The target is a fibronectin type-III domain of human usherin. The site is a face of β-strands and adjoining loops, where hydrophobic side chains lie among charged and polar ones.

Target sequence: PEGIPSPELFSDTPTSVIISWQPPTHPNGLVENFTIERRVKGKEEVTTLVTLPRSHSMRFIDKTSALSPWTKYEYRVLMSTLHGGTNSSAWVEVTTRPS

Starting antibody Fv: VH: QVQLVQSGAEVKKPGASVKVSCKASGYTFKFLETHWVRQAPGQGLEWMGRISDRKGDTKYAPRLQDRVTMTRDTSTSTVYMELSSLRSEDTAVYYCARSWVDIILYWGQGTTVTVSS VL: DVVMTQSPLSLPVTLGQPASISCKSSQSLLDPDGINLLNWFQQRPGQSPRRLIYWGDNRASGVPDRFSGSGSGTDFTLKISRVEAEDVGVYYCMQDYDTQWTFGQGTRLEIK

The predicted pose of the binder on its target:
């Protein structure tokens, strides 16, 4: 299947990030779920924040205690289809607000 | 941030129409919805309807659906609300509000429309 | 259609004292994702509305921490822990559950 369009990101407070995404226009199979991943920019460790069913609205707020103010993070969205395909968006950068 | 600027005040006679514009400038999110809300003097807020950036689809308040039309011009980042067959009870301040994912919301400054004979 | 009912409609408060505003919805505002689609707005005299709280209890950016929202389903509360002079205005709850907005009648907050 085609890749997922890059999500839109916005830091509304120093320790939260809002993620909004869209499925690809022509998914190659029945969508099963979406997974949100985060990493600190420049680090390789990836945190899986949540896996959401296909029926979930395509927005999520990351408010974990792991977010620091004024810090660069990257997020991506993965889509899994019923017939085994997993596809991901590009990583997108956001900087959290200063405290 | 996004700034929303609305067209100027209007005075209309009963039976006329009014068209109010709402122009966005500054950084904008890719997919926004624009809501129109009005407020008669001394009264609360009344939702009139919305238009979506994605395909221009609309939903109008049932009380107004036969008199209100919302349109957009994506080349100028402008949304319009037109209300026809005006009555004195349509005298109000008309606001546009742009929403991203029901979380981020910006309001225009308001447009006063006065309907008098 | 969803009906939003606020109480009280008029709220005189002494500076520095807490204030509490109730909002009741005729239908549950809890969506399938577990999110309460309930907002609180402040409108100062002569100004456009400003969102204070979204999703029932999330403070919007730039809103002082003396404002908080609570509740779920049909019953919601906005609290101001310590009222300041700048808080004078009208407060509205609003639902956006069914792709349209419905406002409460408003609560006018005044300083005694």

Binder residues are marked HC (heavy chain) or LC (light chain) and numbered sequentially along each chain. Every structure here, and every gain, loss or tie in binding, is computed rather than measured.

At the start, HC Trp100 in CDR-H3 lies across target Glu8, Phe10, Ile18 and Ser20. HC Asp102 forms a salt bridge with target Arg59, and LC Trp55 rests against target Arg59 and Ile61. This design is the initial lead.

The first candidate has arginine in place of HC Lys30, asparagine in place of HC Arg54 and glutamine in place of HC Val101. Owing to these mutations, the modelled complex weakens. HC Arg30 adds a hydrogen bond to the target Ser6 backbone, but HC Asn54 loses one to target Gln22. HC Gln101 trades packing on target Arg59 for a hydrogen bond to Ser20. The pose also shifts, so no single cause stands out.

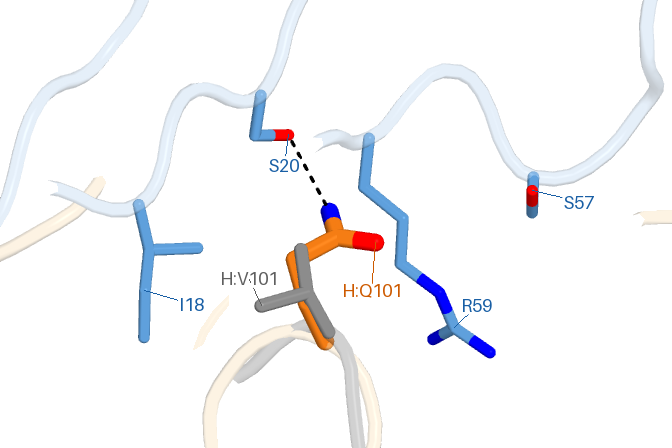
Glutamine in place of HC Val101 near target Ser20 and Arg59, with the old side chain gray, the new one orange and target residues blue. The close-ups each come from a single predicted structure, whose polar contacts are dashed; the text counts only contacts that most of the models share.

With tyrosine in place of HC Phe31 and serine in place of LC Asp98, predicted binding is on par with that of the current lead. HC Tyr31 meets target Gln22, whereas phenylalanine only grazes target Glu8. LC position 98 makes no lasting contact either way.

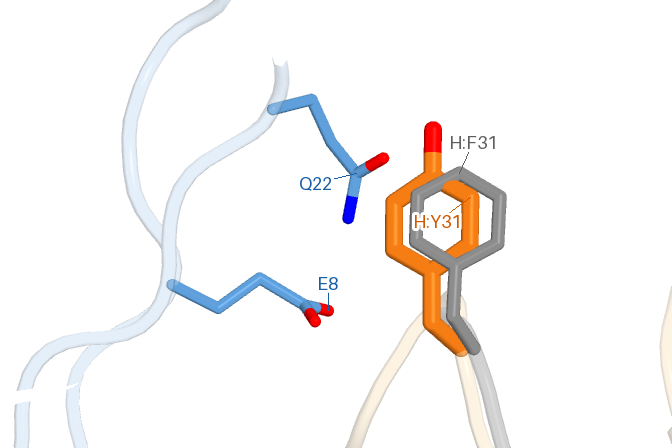
Tyrosine in place of HC Phe31, with target Glu8 and Gln22.

The candidate with phenylalanine in place of HC Trp100, threonine in place of HC Asp102 and serine in place of LC Thr99 reduces predicted binding. Phenylalanine covers the same residues but lacks the indole NH that can bond to target Glu8. Neutral threonine gives up the salt bridge to target Arg59, and LC position 99 stays unengaged. Either polar loss could contribute.

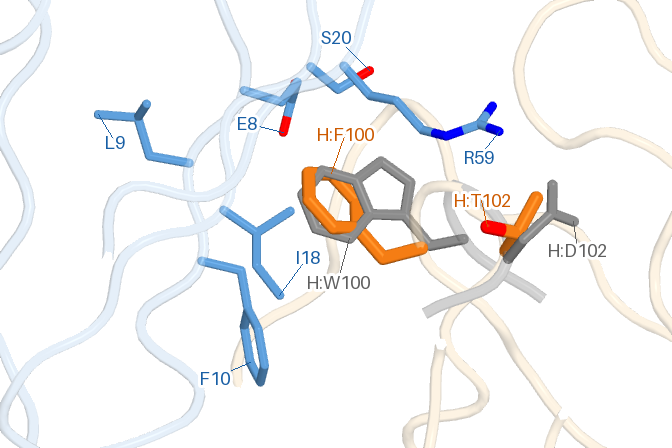
Phenylalanine in place of HC Trp100 and threonine in place of HC Asp102, with target Glu8, Phe10 and Arg59.

With tyrosine in place of HC Asp102 and tryptophan in place of LC Leu37, the binder is expected to bind far less avidly. Both original residues sit near target Arg59, so two large rings may crowd it, although no reliable pose emerges to confirm this.

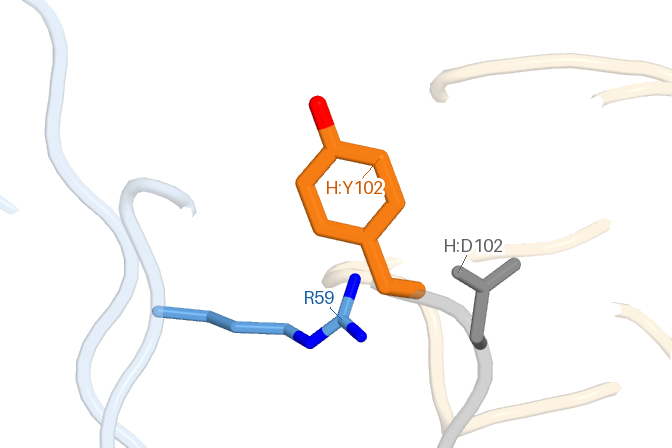
Tyrosine in place of HC Asp102, overlaid on the earlier pose beside target Arg59.

With proline in place of LC Gln100, the modelled complex stays about as stable as before. Neither residue at this CDR-L3 position holds onto the target, and contacts elsewhere rearrange without net benefit.

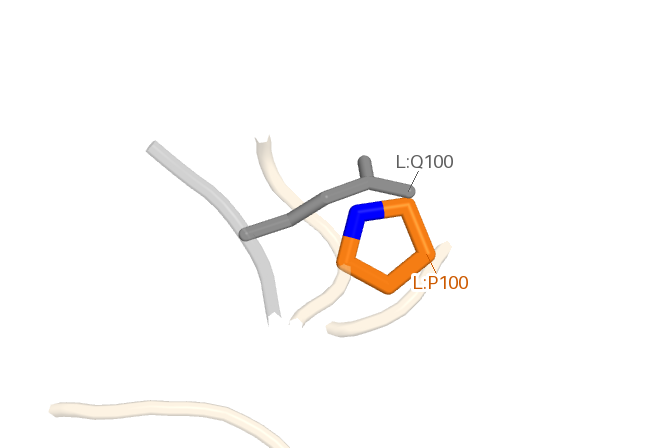
Proline in place of LC Gln100, with no target residue close enough to draw.

With asparagine in place of HC Phe29, predicted binding is worse than that of the current lead. The CDR-H1 ring lies against target Glu8 and Phe10, while the variant cannot be placed with confidence. This lone mutation suggests that a small polar amide is a poor substitute for hydrophobic packing here.

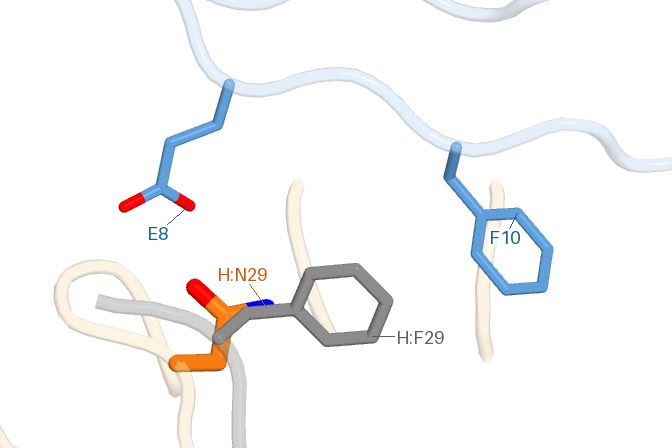
Asparagine in place of HC Phe29, with target Glu8 and Phe10.

Combining lysine in place of HC Phe29, arginine in place of HC Val101 and leucine in place of LC Trp55 reduces predicted binding. The pose is uncertain. Removing two packing rings and putting a positive charge beside target Arg59 are both plausible costs.

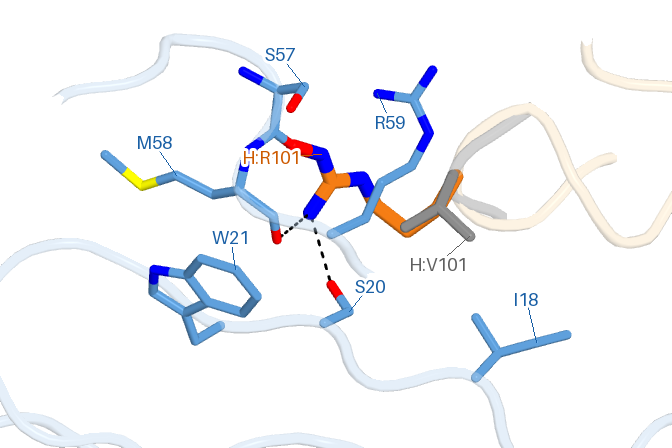
Arginine in place of HC Val101, with target Ser20, Ser57 and Arg59.

With threonine in place of HC Phe29 and methionine in place of LC Asp31, the binder is predicted to bind much less avidly. No dependable pose results. The candidate removes both the ring on target Phe10 and a negative charge near target Arg59, and their effects cannot be separated.

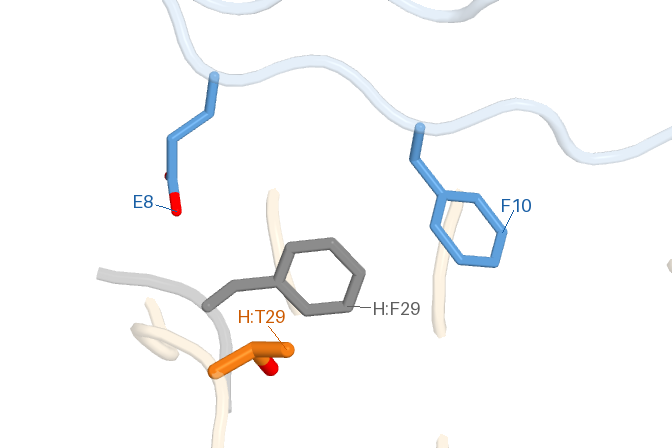
Threonine in place of HC Phe29, overlaid on the earlier pose with target Glu8 and Phe10.

Owing to lysine in place of LC Pro32 and serine in place of LC Asp96, the modelled complex strengthens. Where proline makes no stable contact, the long, flexible LC Lys32 in CDR-L1 lies against target His56 and hydrogen bonds to Ser57 and the Ser55 backbone. Salt bridges also appear between LC Asp31 and target Arg59, and between LC Arg51 and target Asp12. LC position 96 remains unengaged, so lysine is the likelier contributor, though it is not tested alone. This candidate becomes the current lead.

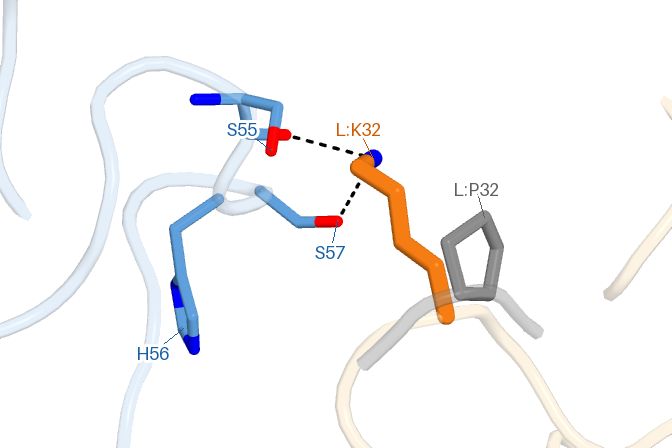
Lysine in place of LC Pro32, with target Ser55, His56 and Ser57.

With leucine in place of LC Tyr54 and asparagine in place of LC Ser61, predicted binding is far worse than that of the current lead. In the lead, the framework tyrosine hydrogen bonds to target Asp12 and touches Ile18, while the serine bonds to target Arg97. Leucine lacks the hydroxyl and asparagine needs more room, which may matter, but the pose is unresolved.

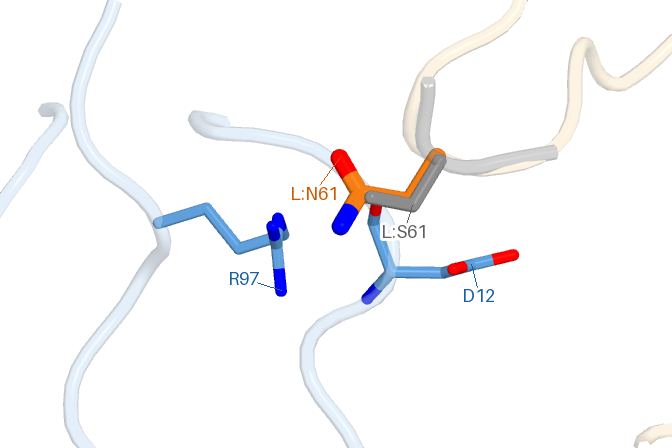
Asparagine in place of LC Ser61, overlaid on the earlier pose with target Asp12 and Arg97.

Tyrosine in place of LC Ile35 improves predicted binding. Isoleucine scarcely reaches target Arg59, whereas the ring packs against both Arg59 and Ile61, probably because its broad face suits arginine and aliphatic surfaces alike. Target Arg59 gains a salt bridge to LC Asp33 and loses the one to HC Asp102, which appears dispensable here. The mutation joins the current lead.

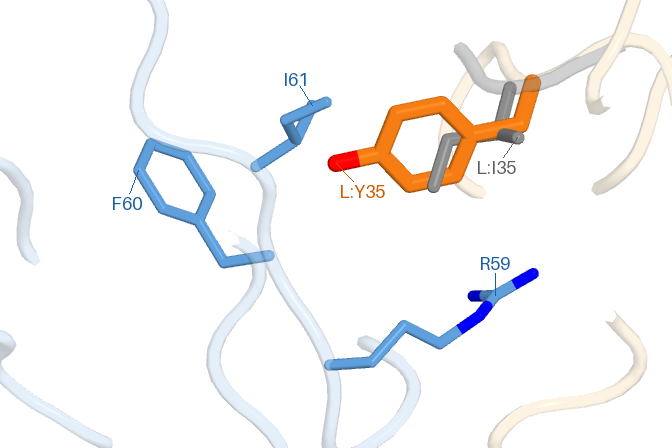
Tyrosine in place of LC Ile35, with target Arg59 and Ile61.

With leucine in place of HC Phe29, tyrosine in place of HC Phe31 and glutamate in place of HC Asp57, the binder is expected to bind more avidly. HC Leu29 keeps target Glu8 but loses Phe10. HC Tyr31 touches target Glu8 and Gln22, as phenylalanine does in the lead, and HC position 57 has no steady partner. These contacts do not explain the gain. All three mutations are carried forward.

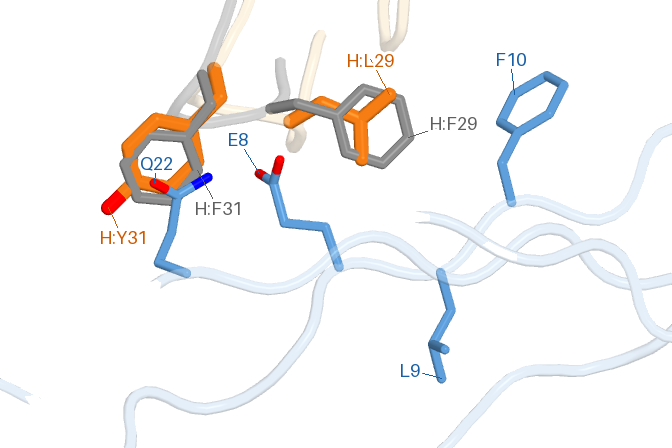
Leucine in place of HC Phe29 and tyrosine in place of HC Phe31, with target Glu8, Phe10 and Gln22.

Owing to lysine in place of LC Tyr35 and arginine in place of LC Ala60, the modelled complex weakens sharply. No pose is trustworthy. Lysine removes the ring from target Arg59 and Ile61 and may repel the former, while arginine adds bulk where alanine only brushes target Asp12.

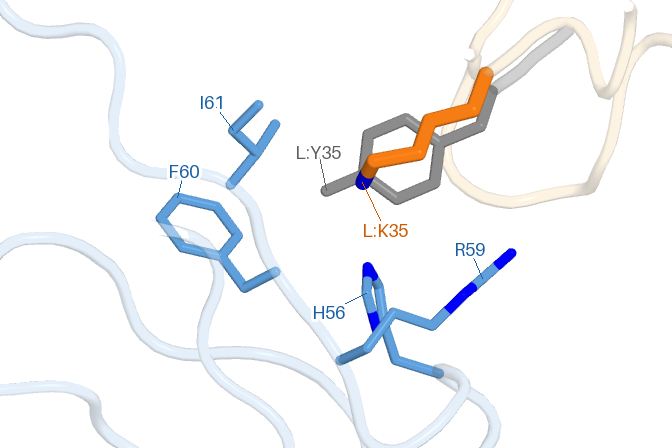
Lysine in place of LC Tyr35, overlaid on the earlier pose with target Arg59 and Ile61.

The candidate with histidine in place of HC Tyr31, leucine in place of HC Trp100 and glutamate in place of LC Asp57 greatly reduces predicted binding. Tryptophan spans target Glu8, Leu9, Phe10, Ile18 and Ser20, but leucine reaches only Ser20. LC Glu57 loses the salt bridge to target Lys63 despite keeping the charge, and LC Tyr35 loses its packing. New hydrogen bonds from HC His31 to target Glu8 apparently cannot compensate.

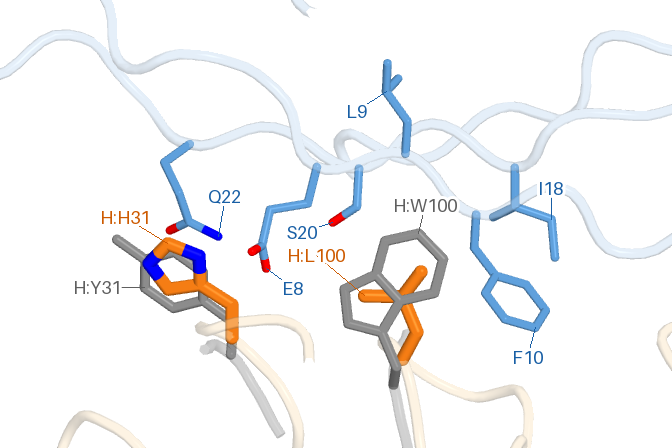
Leucine in place of HC Trp100 and histidine in place of HC Tyr31, with target Glu8, Phe10, Ser20 and Gln22.

With phenylalanine in place of HC Leu29, serine in place of HC Lys55 and threonine in place of LC Gln100, predicted binding roughly matches that of the current lead. The ring regains target Phe10, and the other two positions have no persistent contacts. Either hydrophobic residue therefore seems adequate at HC position 29, and the lead is unchanged.

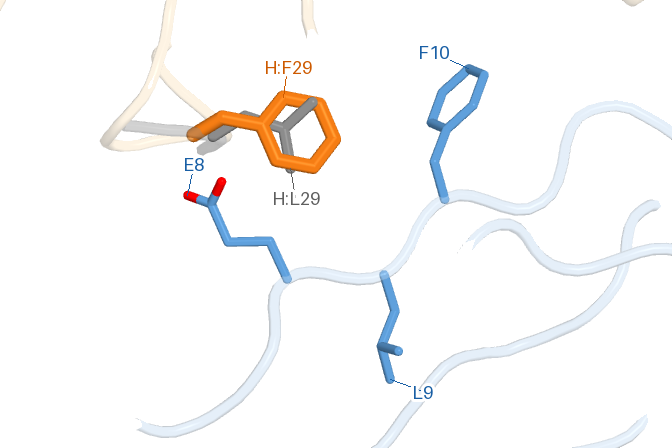
Phenylalanine in place of HC Leu29, with target Glu8 and Phe10.

With phenylalanine in place of both HC Tyr31 and HC Leu105, the binder is predicted to bind less avidly. HC Phe31 still meets target Glu8 and Gln22, and HC Phe105 still meets target Phe10. Elsewhere, LC Ser61 loses a backbone hydrogen bond to target Asp12 and gains packing on target Arg97. The contacts offer no clear cause.

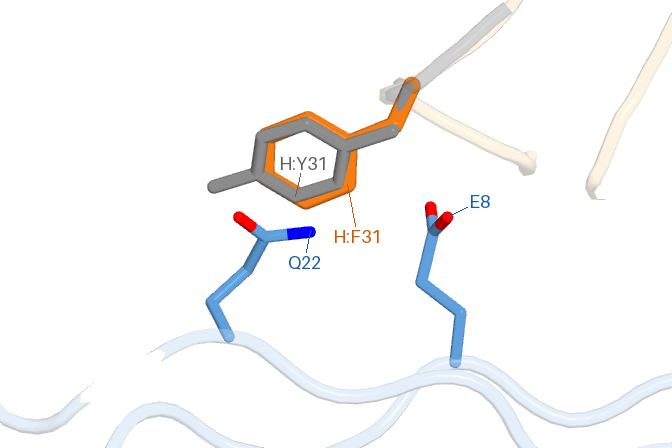
Phenylalanine in place of HC Tyr31, with target Glu8 and Gln22.

The best design carries HC Leu29, Tyr31 and Glu57 together with LC Lys32, Tyr35 and Ser96. Its predicted binding is far better than that of the starting design, and its interface is modelled with confidence.

Final sequence: VH: QVQLVQSGAEVKKPGASVKVSCKASGYTLKYLETHWVRQAPGQGLEWMGRISDRKGETKYAPRLQDRVTMTRDTSTSTVYMELSSLRSEDTAVYYCARSWVDIILYWGQGTTVTVSS VL: DVVMTQSPLSLPVTLGQPASISCKSSQSLLDKDGYNLLNWFQQRPGQSPRRLIYWGDNRASGVPDRFSGSGSGTDFTLKISRVEAEDVGVYYCMQSYDTQWTFGQGTRLEIK

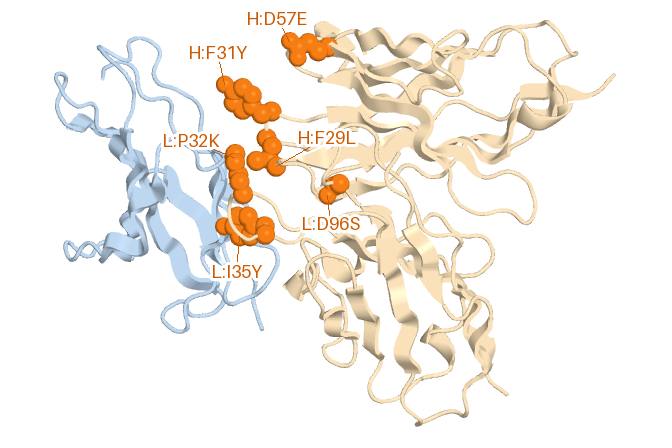
The final complex, with the target pale blue, the binder pale orange and side chains that differ from the start as orange spheres.

The predictions favor tryptophan at HC position 100, covering the strands around target Phe10 and Ile18 while bonding to Glu8. Nearby they favor leucine or phenylalanine at HC position 29 and, less certainly, tyrosine at HC position 31. Target Arg59 and Ile61 are best matched by the rings of LC Tyr35 and Trp55, with LC Asp31 and Asp33 supplying negative charge. The target loops take polar partners: LC Lys32 for Ser55 and Ser57, LC Arg51, Tyr54 and Ser61 for target Asp12, and LC Asp57 for target Lys63. The predictions disfavor polar residues at HC position 29, smaller ones at HC position 100, and added positive charge or crowding beside target Arg59, although most of this evidence comes from combined mutations.